# Changing a minibinder against an AraC effector-binding domain-containing protein

The target is an AraC effector-binding domain-containing protein from Bacillales.

Target sequence: MPEVKQLSELKLVGIRVLCPGEQYVIEIPKASKVLSERMDEIANVVNPSLQLGAFVVEHSSNEEDGYWVCVEVSEYEEIPKDMFALTIPAQMYAVLRHRGANVEIKQAYNELHQWIEVNGYQRLANKWHLEAFHECADPANIDVELMDTVAFEV

Starting binder: MTREERVDRLLNWIENATGSALYAAYQKMKKEGQPKLAEGAWDLAELFAKNDLSEEEKRKKVEELVDSV

This is the structural model for those sequences.
């Protein structure tokens, strides 16, 4: 069942995947593996078992283009070579936790979007959206929080 | 990109990608001016989730999508 969460500012360090959309299915898992292999290079990681995907659906600048595969840090220190810092402002999210097959993600997002609409929230496609991966190695059994950024109820 | 390469990439996208890859790819393909391909791939993900299709049947569905756009 979806729920709304207000999160404070997030400091993220990770790998920016910037490629045509059709290539995300190859490049994002590759970046996730690299992030895991290089985790010990990142200072102050809050939870090394929790990778976050961050993207802006309707970005308005080249700087917002891409998909970031990241971990949260409590404070920034030196950023490893070929990694980037990404600071997500304090935002409100509608969150649905999906435990199941990866191919069921469409159904999960449809449920989340329907819930958002019925409950009078507005999705903010021009703000950072998050996907929090608790487990994703087995595509038949993933555990992910889908986090759509929403406006506070009008 | 060749037809066969596009079919292979879309099939891999639908079957083996993490959730982030599937949704993020869908949204970006729409923004790139490929809304029919993006919607079709998104719909096939649902079809594959609800049905026990053979690998050949899945590939044929992806081929039909690629050929339709």
């Amino acid at each position: 069942m979806p729920e709304v969460k207000q999160l404070s500012e997030l400091k993220l360090v990770g790998i920016r995947v910037l490629c045509p959309g059709e290539q995300y299915v190859i490049e994002i898992p590759k970046a996730s593996k690299v992030l895991s292999e290089r985790m010990d290079e990142i200072a102050n990681v809050v939870n090394p078992s929790l990778q976050l995907g961050a993207f802006v659906v309707e970005h308005s600048s080249n700087e917002e283009d891409g998909y970031w595969v990241c971990v949260e840090v409590s404070e920034y220190e030196e950023i490893p070579k070929d990694m980037f810092a990404l600071t997500i402002p304090a935002q409100m999210y509608a969150v649905l936790r999906h435990r199941g097959a990866n191919v069921e993600i469409k159904q999960a997002y449809n449920e989340l979007h329907q819930w958002i609409e019925v409950n009078g929230y507005q999705r903010l496609a021009n703000k950072w959206h998050l996907e929090a991966f608790h487990e994703c190695a087995d595509p038949a059994n993933i555990d992910v929080e889908l986090m759509d950024t929403v406006a506070f109820e009008v | 990109m060749t037809r066969e390469e596009r079919v292979d990439r879309l099939l891999n996208w639908i079957e083996n990608a993490t959730g982030s890859a599937l949704y993020a790819a869908y949204q970006k393909m729409k923004k790139e001016g490929q809304p029919k391909l993006a919607e079709g791939a998104w719909d096939l993900a649902e079809l594959f989730a609800k049905n026990d299709l053979s690998e050949e049947e899945k590939r044929k569905k992806v081929e039909e999508l690629v050929d339709s756009v």

Every structure here is predicted, and every verdict on binding is computed from those structures rather than measured.

## M29E

Q: After M29E, how well is the binder predicted to bind?

A: Less well than the parent, meaning the best design so far. Met29, in the binder's second helix, rests against the target's Gly21 and Glu22. Glutamate hydrogen-bonds to their backbone but brings a negative charge close to Glu22, and the binder's Glu32 loses its contacts nearby. Repulsion probably outweighs the new bonds.

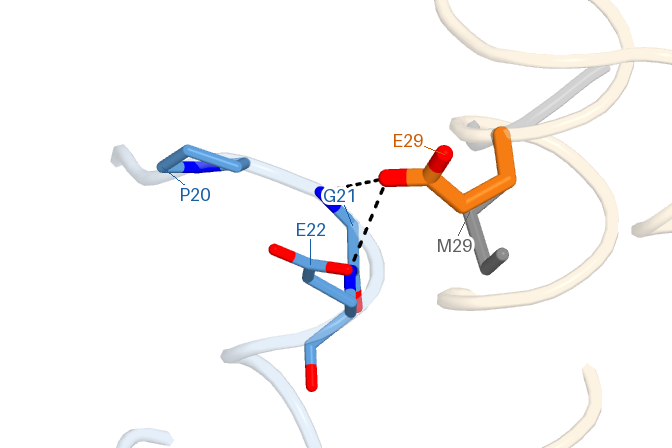
M29E beside target Pro20, Gly21 and Glu22, with the old side chain gray, the new one orange and target residues blue. These views use one predicted model apiece and draw its polar contacts as dashes; some don't hold up in repeat predictions, and the text doesn't count them.

## E32R and A49L

Q: Is the E32R, A49L mutant predicted to be a stronger or weaker binder than the parent?

A: Much weaker. In the parent, second-helix Glu32 touches the target's Pro20 and hydrogen-bonds to its Gly21 backbone, while third-helix Ala49 meets the target's Val103 and Glu104. The mutant cannot be placed reliably on the target, so there are no new contacts to interpret, and neither change can be singled out.

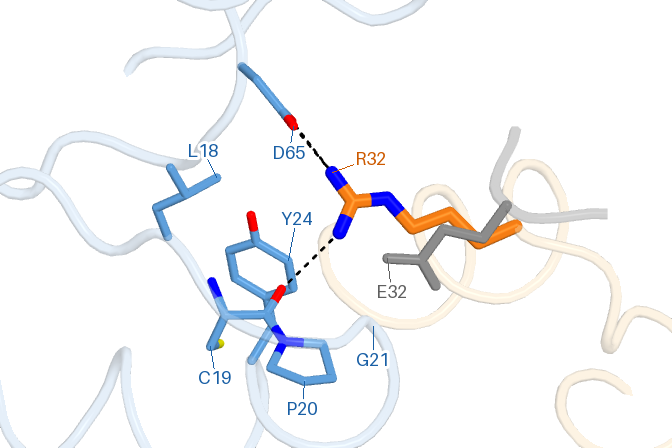
E32R with target Cys19, Pro20, Gly21 and Asp65.

## E32T

Q: Imagine a mutant that differs from the parent only by E32T. How would its predicted affinity compare?

A: It would be lower. Threonine makes no consistent contact with the target, probably because it is too short to reach Pro20 and Gly21 as glutamate does. The salt bridge from binder Arg6 to target Glu22 also disappears.

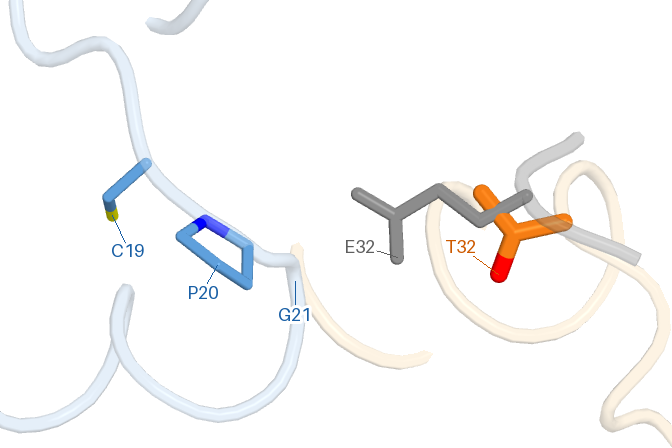
E32T with target Cys19, Pro20 and Gly21.

## K31R

Q: What does K31R do to predicted affinity?

A: Nothing meaningful, so Lys31 stays. This second-helix lysine lies against the target's His59. Arginine keeps that contact and adds a hydrogen bond to the target's Val57 backbone, but either long, positive side chain seems adequate.

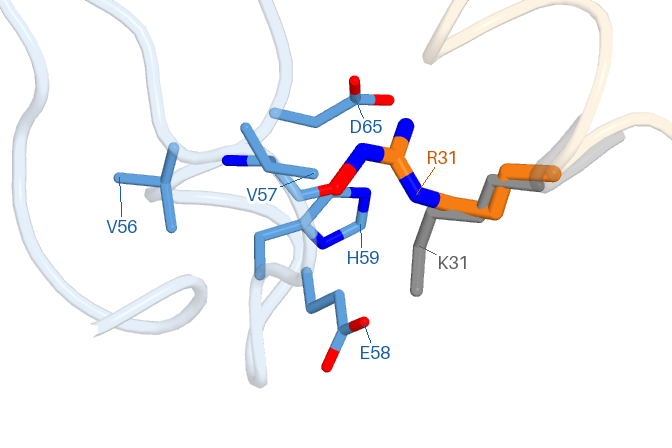
K31R with target Val57, Glu58 and His59.

## A24Q and K28R

Q: With A24Q and K28R together, how well is the binder expected to bind?

A: Better than before, and this mutant becomes the parent. Both positions lie in the second helix. Ala24 touches the target's Tyr24, Phe55 and Tyr67. Glutamine keeps both tyrosines, trades Phe55 for Ile28, and hydrogen-bonds to the target's Glu131, which a methyl group cannot do.

Arg28 repeats the lysine's contacts with the target: a salt bridge to Asp65, hydrogen bonds to Tyr24 and the Cys19 backbone, and packing against Gly21 and Tyr24. Elsewhere, binder Gly19 gains a backbone hydrogen bond with target Cys136. The bond to Glu131 is a tempting explanation, but the credit belongs to the pair.

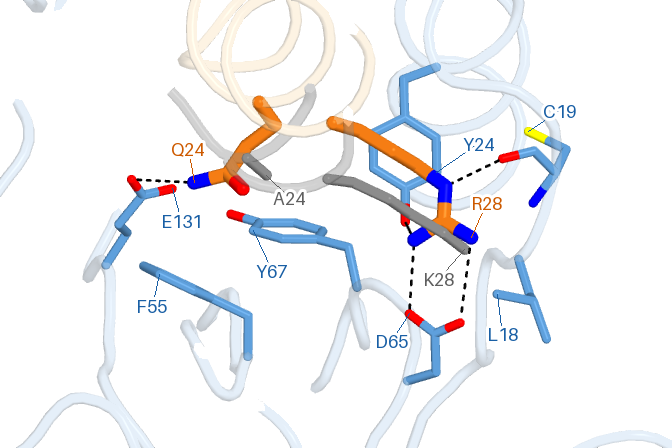
A24Q and K28R with target Cys19, Tyr24, Phe55, Asp65, Tyr67 and Glu131.

## L53Y

Q: Does L53Y make a stronger or weaker binder in the prediction?

A: Neither; it is about level with the parent, which stays. Position 53 sits in a binder loop where neither leucine nor tyrosine makes lasting contact with the target.

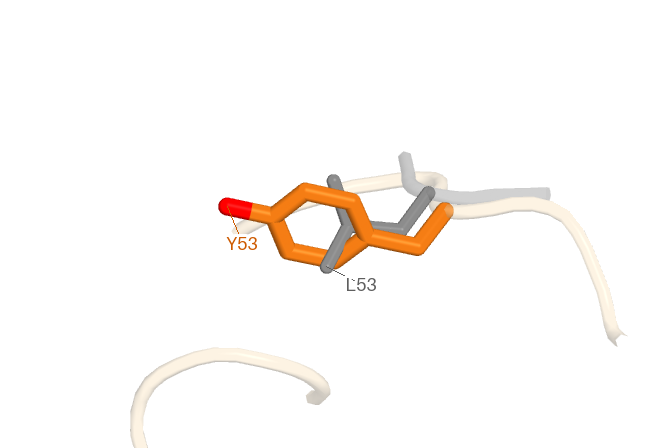
L53Y, with no target residue near enough to draw.

## Q24N

Q: Suppose the only change is Q24N. How would predicted affinity compare with the parent's?

A: It would fall. Asparagine, one carbon shorter, still hydrogen-bonds to the target's Glu131 and touches its Tyr24 and Tyr67, but no longer reaches Ile28. Binder Lys31 also loses a hydrogen bond to the target's Val57 backbone. Glutamine's length appears to matter as well as its amide.

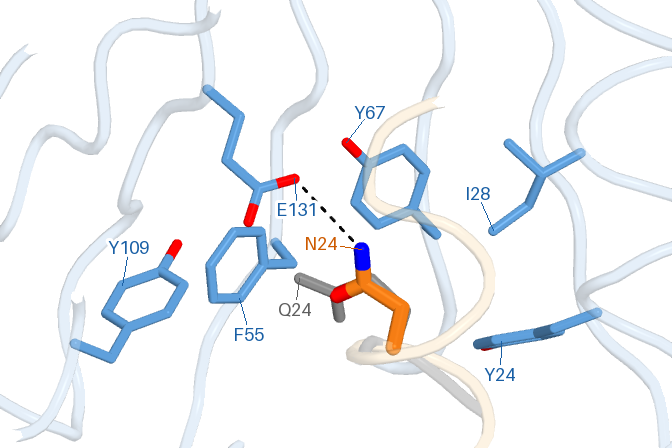
Q24N with target Tyr24, Ile28, Tyr67 and Glu131.

## R28H

Q: What does R28H do to modelled affinity?

A: It lowers it. Histidine still sits against the target's Gly21 and Tyr24, but the Asp65 salt bridge and both of arginine's hydrogen bonds vanish. Binder Gln24 also loses its bond to target Glu131. Shorter and mostly neutral, histidine probably lacks the reach and charge that lysine and arginine share.

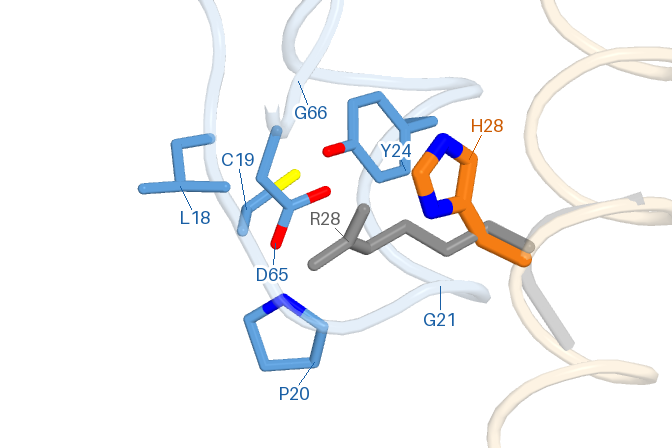
R28H with target Cys19, Gly21, Tyr24 and Asp65.

## W13M

Q: After W13M, how well is the binder predicted to bind?

A: Better, so Met13 is carried forward. In the first helix, Trp13 touches only the target's Val25, whereas methionine contacts both Val25 and Glu22. Binder Ala21 also regains a contact with Val25. A flexible, nonpolar chain may fit this surface better than a broad, rigid ring, even though binder Glu32 now lies near the target's like-charged Glu22.

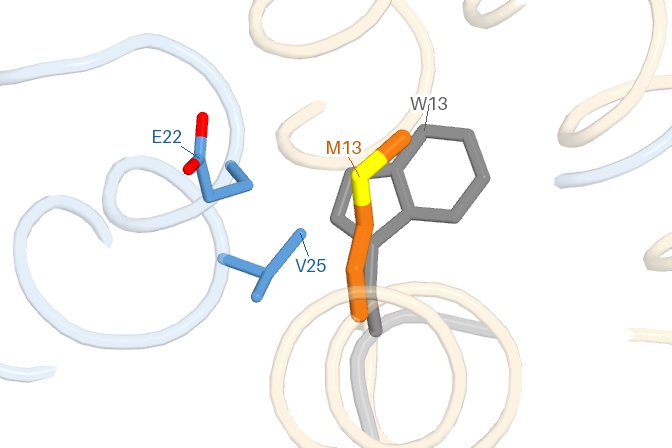
W13M with target Glu22 and Val25.

## A21I

Q: Is A21I predicted to bind more strongly or more weakly than the parent?

A: About the same, and Ala21 stays. At the start of the second helix, alanine touches the target's Val25 and Ile28; isoleucine adds Tyr24 and Pro29. However, binder Ser20 loses contact with target Phe133, and binder Gln24 with target Ile28, so gains and losses may cancel.

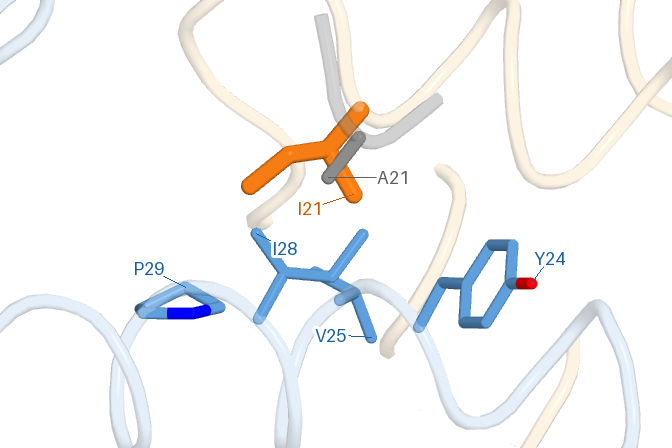
A21I with target Tyr24, Val25, Ile28 and Pro29.

## M13R and A45L

Q: Picture the parent with M13R and A45L. How would its predicted affinity compare?

A: It would be lower. Arg13 keeps methionine's contacts with the target's Glu22 and Val25 and adds a salt bridge to Glu22. In the third helix, position 45 only grazes target Val103, as alanine or leucine. Meanwhile, the backbone bond from binder Gly19 to target Cys136 is lost, as is binder Gln24's contact with target Ile28. Either change could be responsible, and the new salt bridge does not rescue the pair.

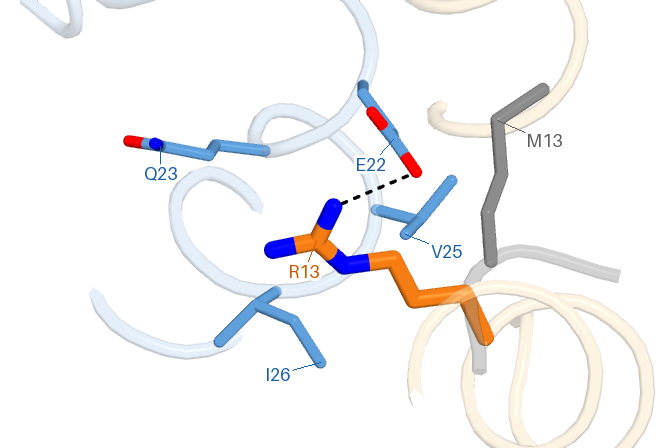
M13R with target Glu22, Gln23, Val25 and Ile26.

## W42Y

Q: What does W42Y do to predicted affinity?

A: It raises it, giving a new parent. Trp42, in the third helix, lies against the target's Val103 and Lys106. Tyrosine keeps both contacts and hydrogen-bonds to the backbone of both residues. In the binder's loop, Thr18 also gains hydrogen bonds to the backbone of target Cys136 and Ala137. A smaller ring with a hydroxyl plausibly suits a site offering both nonpolar surface and backbone partners.

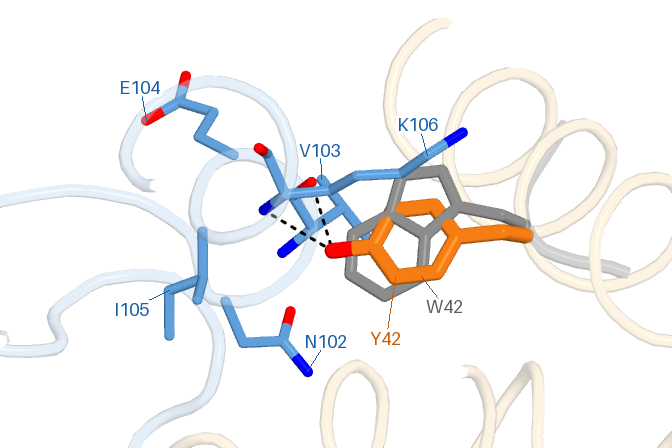
W42Y with target Val103, Glu104, Ile105 and Lys106.

## M1H

Q: Once M1H is made, how well is the binder expected to bind?

A: About as well as before, so the parent is kept. Met1, at the binder's tip, only brushes the target's Glu22, and histidine makes no lasting contact. There seems to be little here to lose.

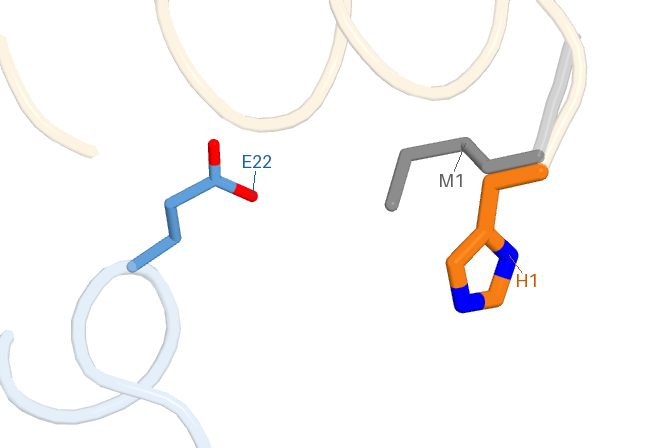
M1H with target Glu22.

## A17L and T18A

Q: Is the A17L, T18A mutant stronger or weaker than the parent in the prediction?

A: Weaker. Both positions are in the loop between the first two helices. Ala17 touches the target's Val25 and hydrogen-bonds through its backbone to Asn102; leucine instead rests against Asn102 and Pro139. Thr18 touches target Pro139 and bonds to the Cys136 and Ala137 backbone; alanine, with no hydroxyl, touches only Pro29. Binder Gly19 picks up a bond to Asn102, but the net loss of loop hydrogen bonds may explain the pair's result.

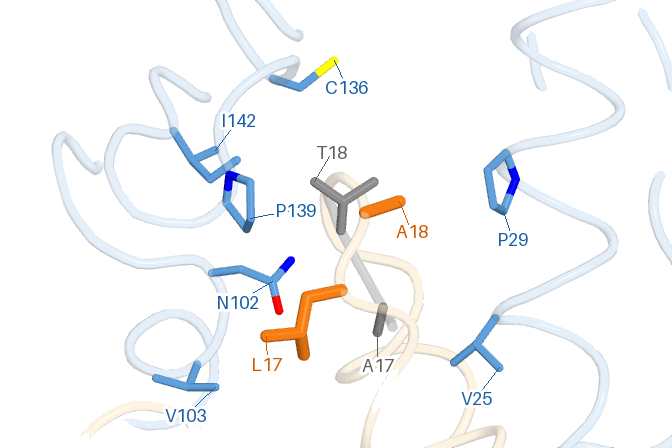
A17L and T18A with target Val25, Pro29, Asn102, Cys136 and Pro139.

## R9K

Q: If a mutant differs from the parent only by R9K, how does its modelled affinity compare?

A: It is roughly unchanged, and Arg9 stays. Both side chains are positive, and from this first-helix position both only skim the target's Glu22 and Gln23.

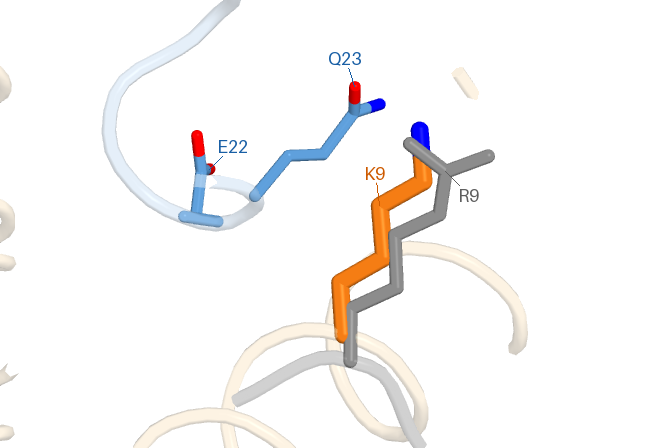
R9K with target Glu22 and Gln23.

## M13P

Q: What does M13P do to expected affinity?

A: It lowers it. Proline keeps the target's Val25 but trades Glu22 for Ile26, and binder Thr18 loses both hydrogen bonds to the target backbone. Proline has no backbone NH and tends to distort helices, so it may unsettle the loop that follows.

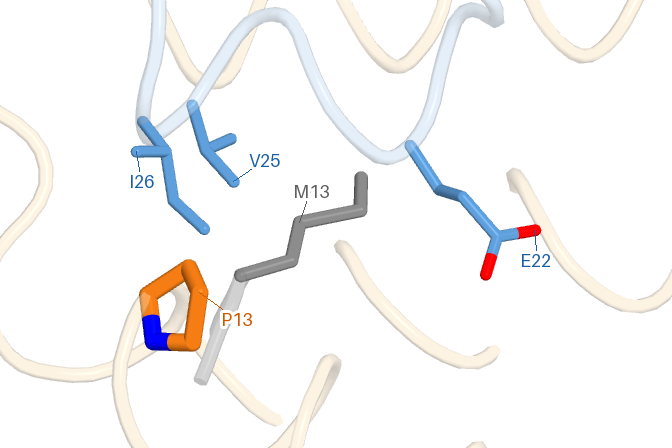
M13P with target Glu22, Val25 and Ile26.

## R6S and L22F

Q: After R6S and L22F, how well is the binder predicted to bind?

A: Less well. First-helix Arg6 forms a salt bridge with the target's Glu22, while short, neutral serine has no regular partner. Second-helix Leu22 sits against target Val103, while phenylalanine only grazes Val25 and Asn102. Binder Ala49 loses touch with Val103 too. Each change gives up a contact, so either or both could matter.

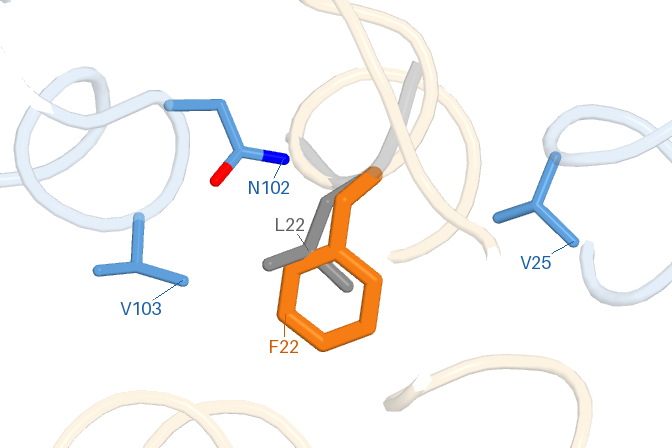
L22F with target Val25, Asn102 and Val103.

## Q24Y

Q: Is the Q24Y mutant predicted to be stronger or weaker than the parent?

A: Weaker. Tyrosine touches more of the target, adding Ile28, Phe55 and a hydrogen bond to the Gly66 backbone, but gives up the bond to Glu131. Binder Thr18 and Arg28 also lose their hydrogen bonds to the target backbone. The bulky ring may shift the binder enough to cost more than it adds.

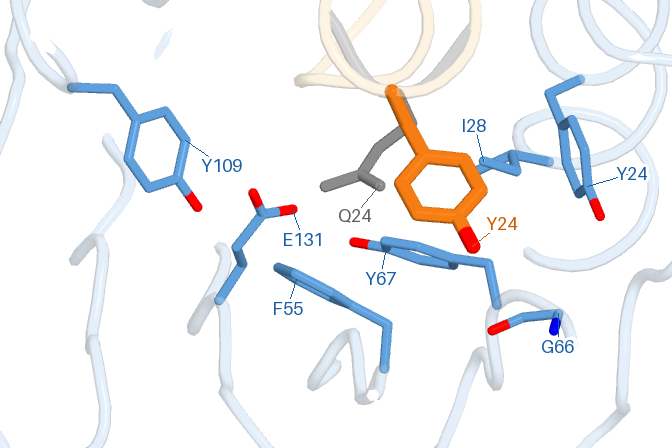
Q24Y with target Tyr24, Ile28, Phe55, Gly66, Tyr67 and Glu131.

## The final design

The best design carries W13M, A24Q, K28R and W42Y. It is predicted to bind far better than the starting binder, and its interface is modelled with confidence.

Final binder: MTREERVDRLLNMIENATGSALYQAYQRMKKEGQPKLAEGAYDLAELFAKNDLSEEEKRKKVEELVDSV

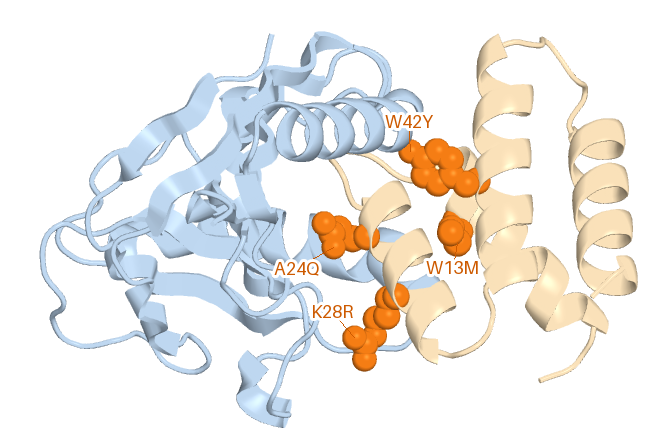
The final complex, with the target pale blue, the binder pale orange and side chains that differ from the start as orange spheres.

## What this target wants

In the binder's second helix, the predictions favor glutamine at 24, bonding to target Glu131, over shorter asparagine or bulkier tyrosine. They favor a long, positive side chain at 28 to reach target Asp65 and the Cys19 backbone, though arginine's advantage over lysine is never isolated. By the target's Pro20, Gly21 and Glu22, they prefer neutral methionine at 29 and glutamate at 32.

On the flanking helices, they favor flexible, nonpolar methionine at 13 against target Val25, and tyrosine at 42 to combine packing with backbone hydrogen bonds at target Val103 and Lys106. The binder's Arg6, Ala17, Thr18, Leu22 and Ala49 also look worth keeping, although each is only changed as part of a pair. The changes tried at 1, 9, 21, 31 and 53 make little predicted difference.

The predictions argue against a negative charge at 29, proline at 13, and shorter side chains at 28 or 32. An added contact is no guarantee, either: several mutants gain one, lose others elsewhere, and are predicted to bind no better or worse than their parent.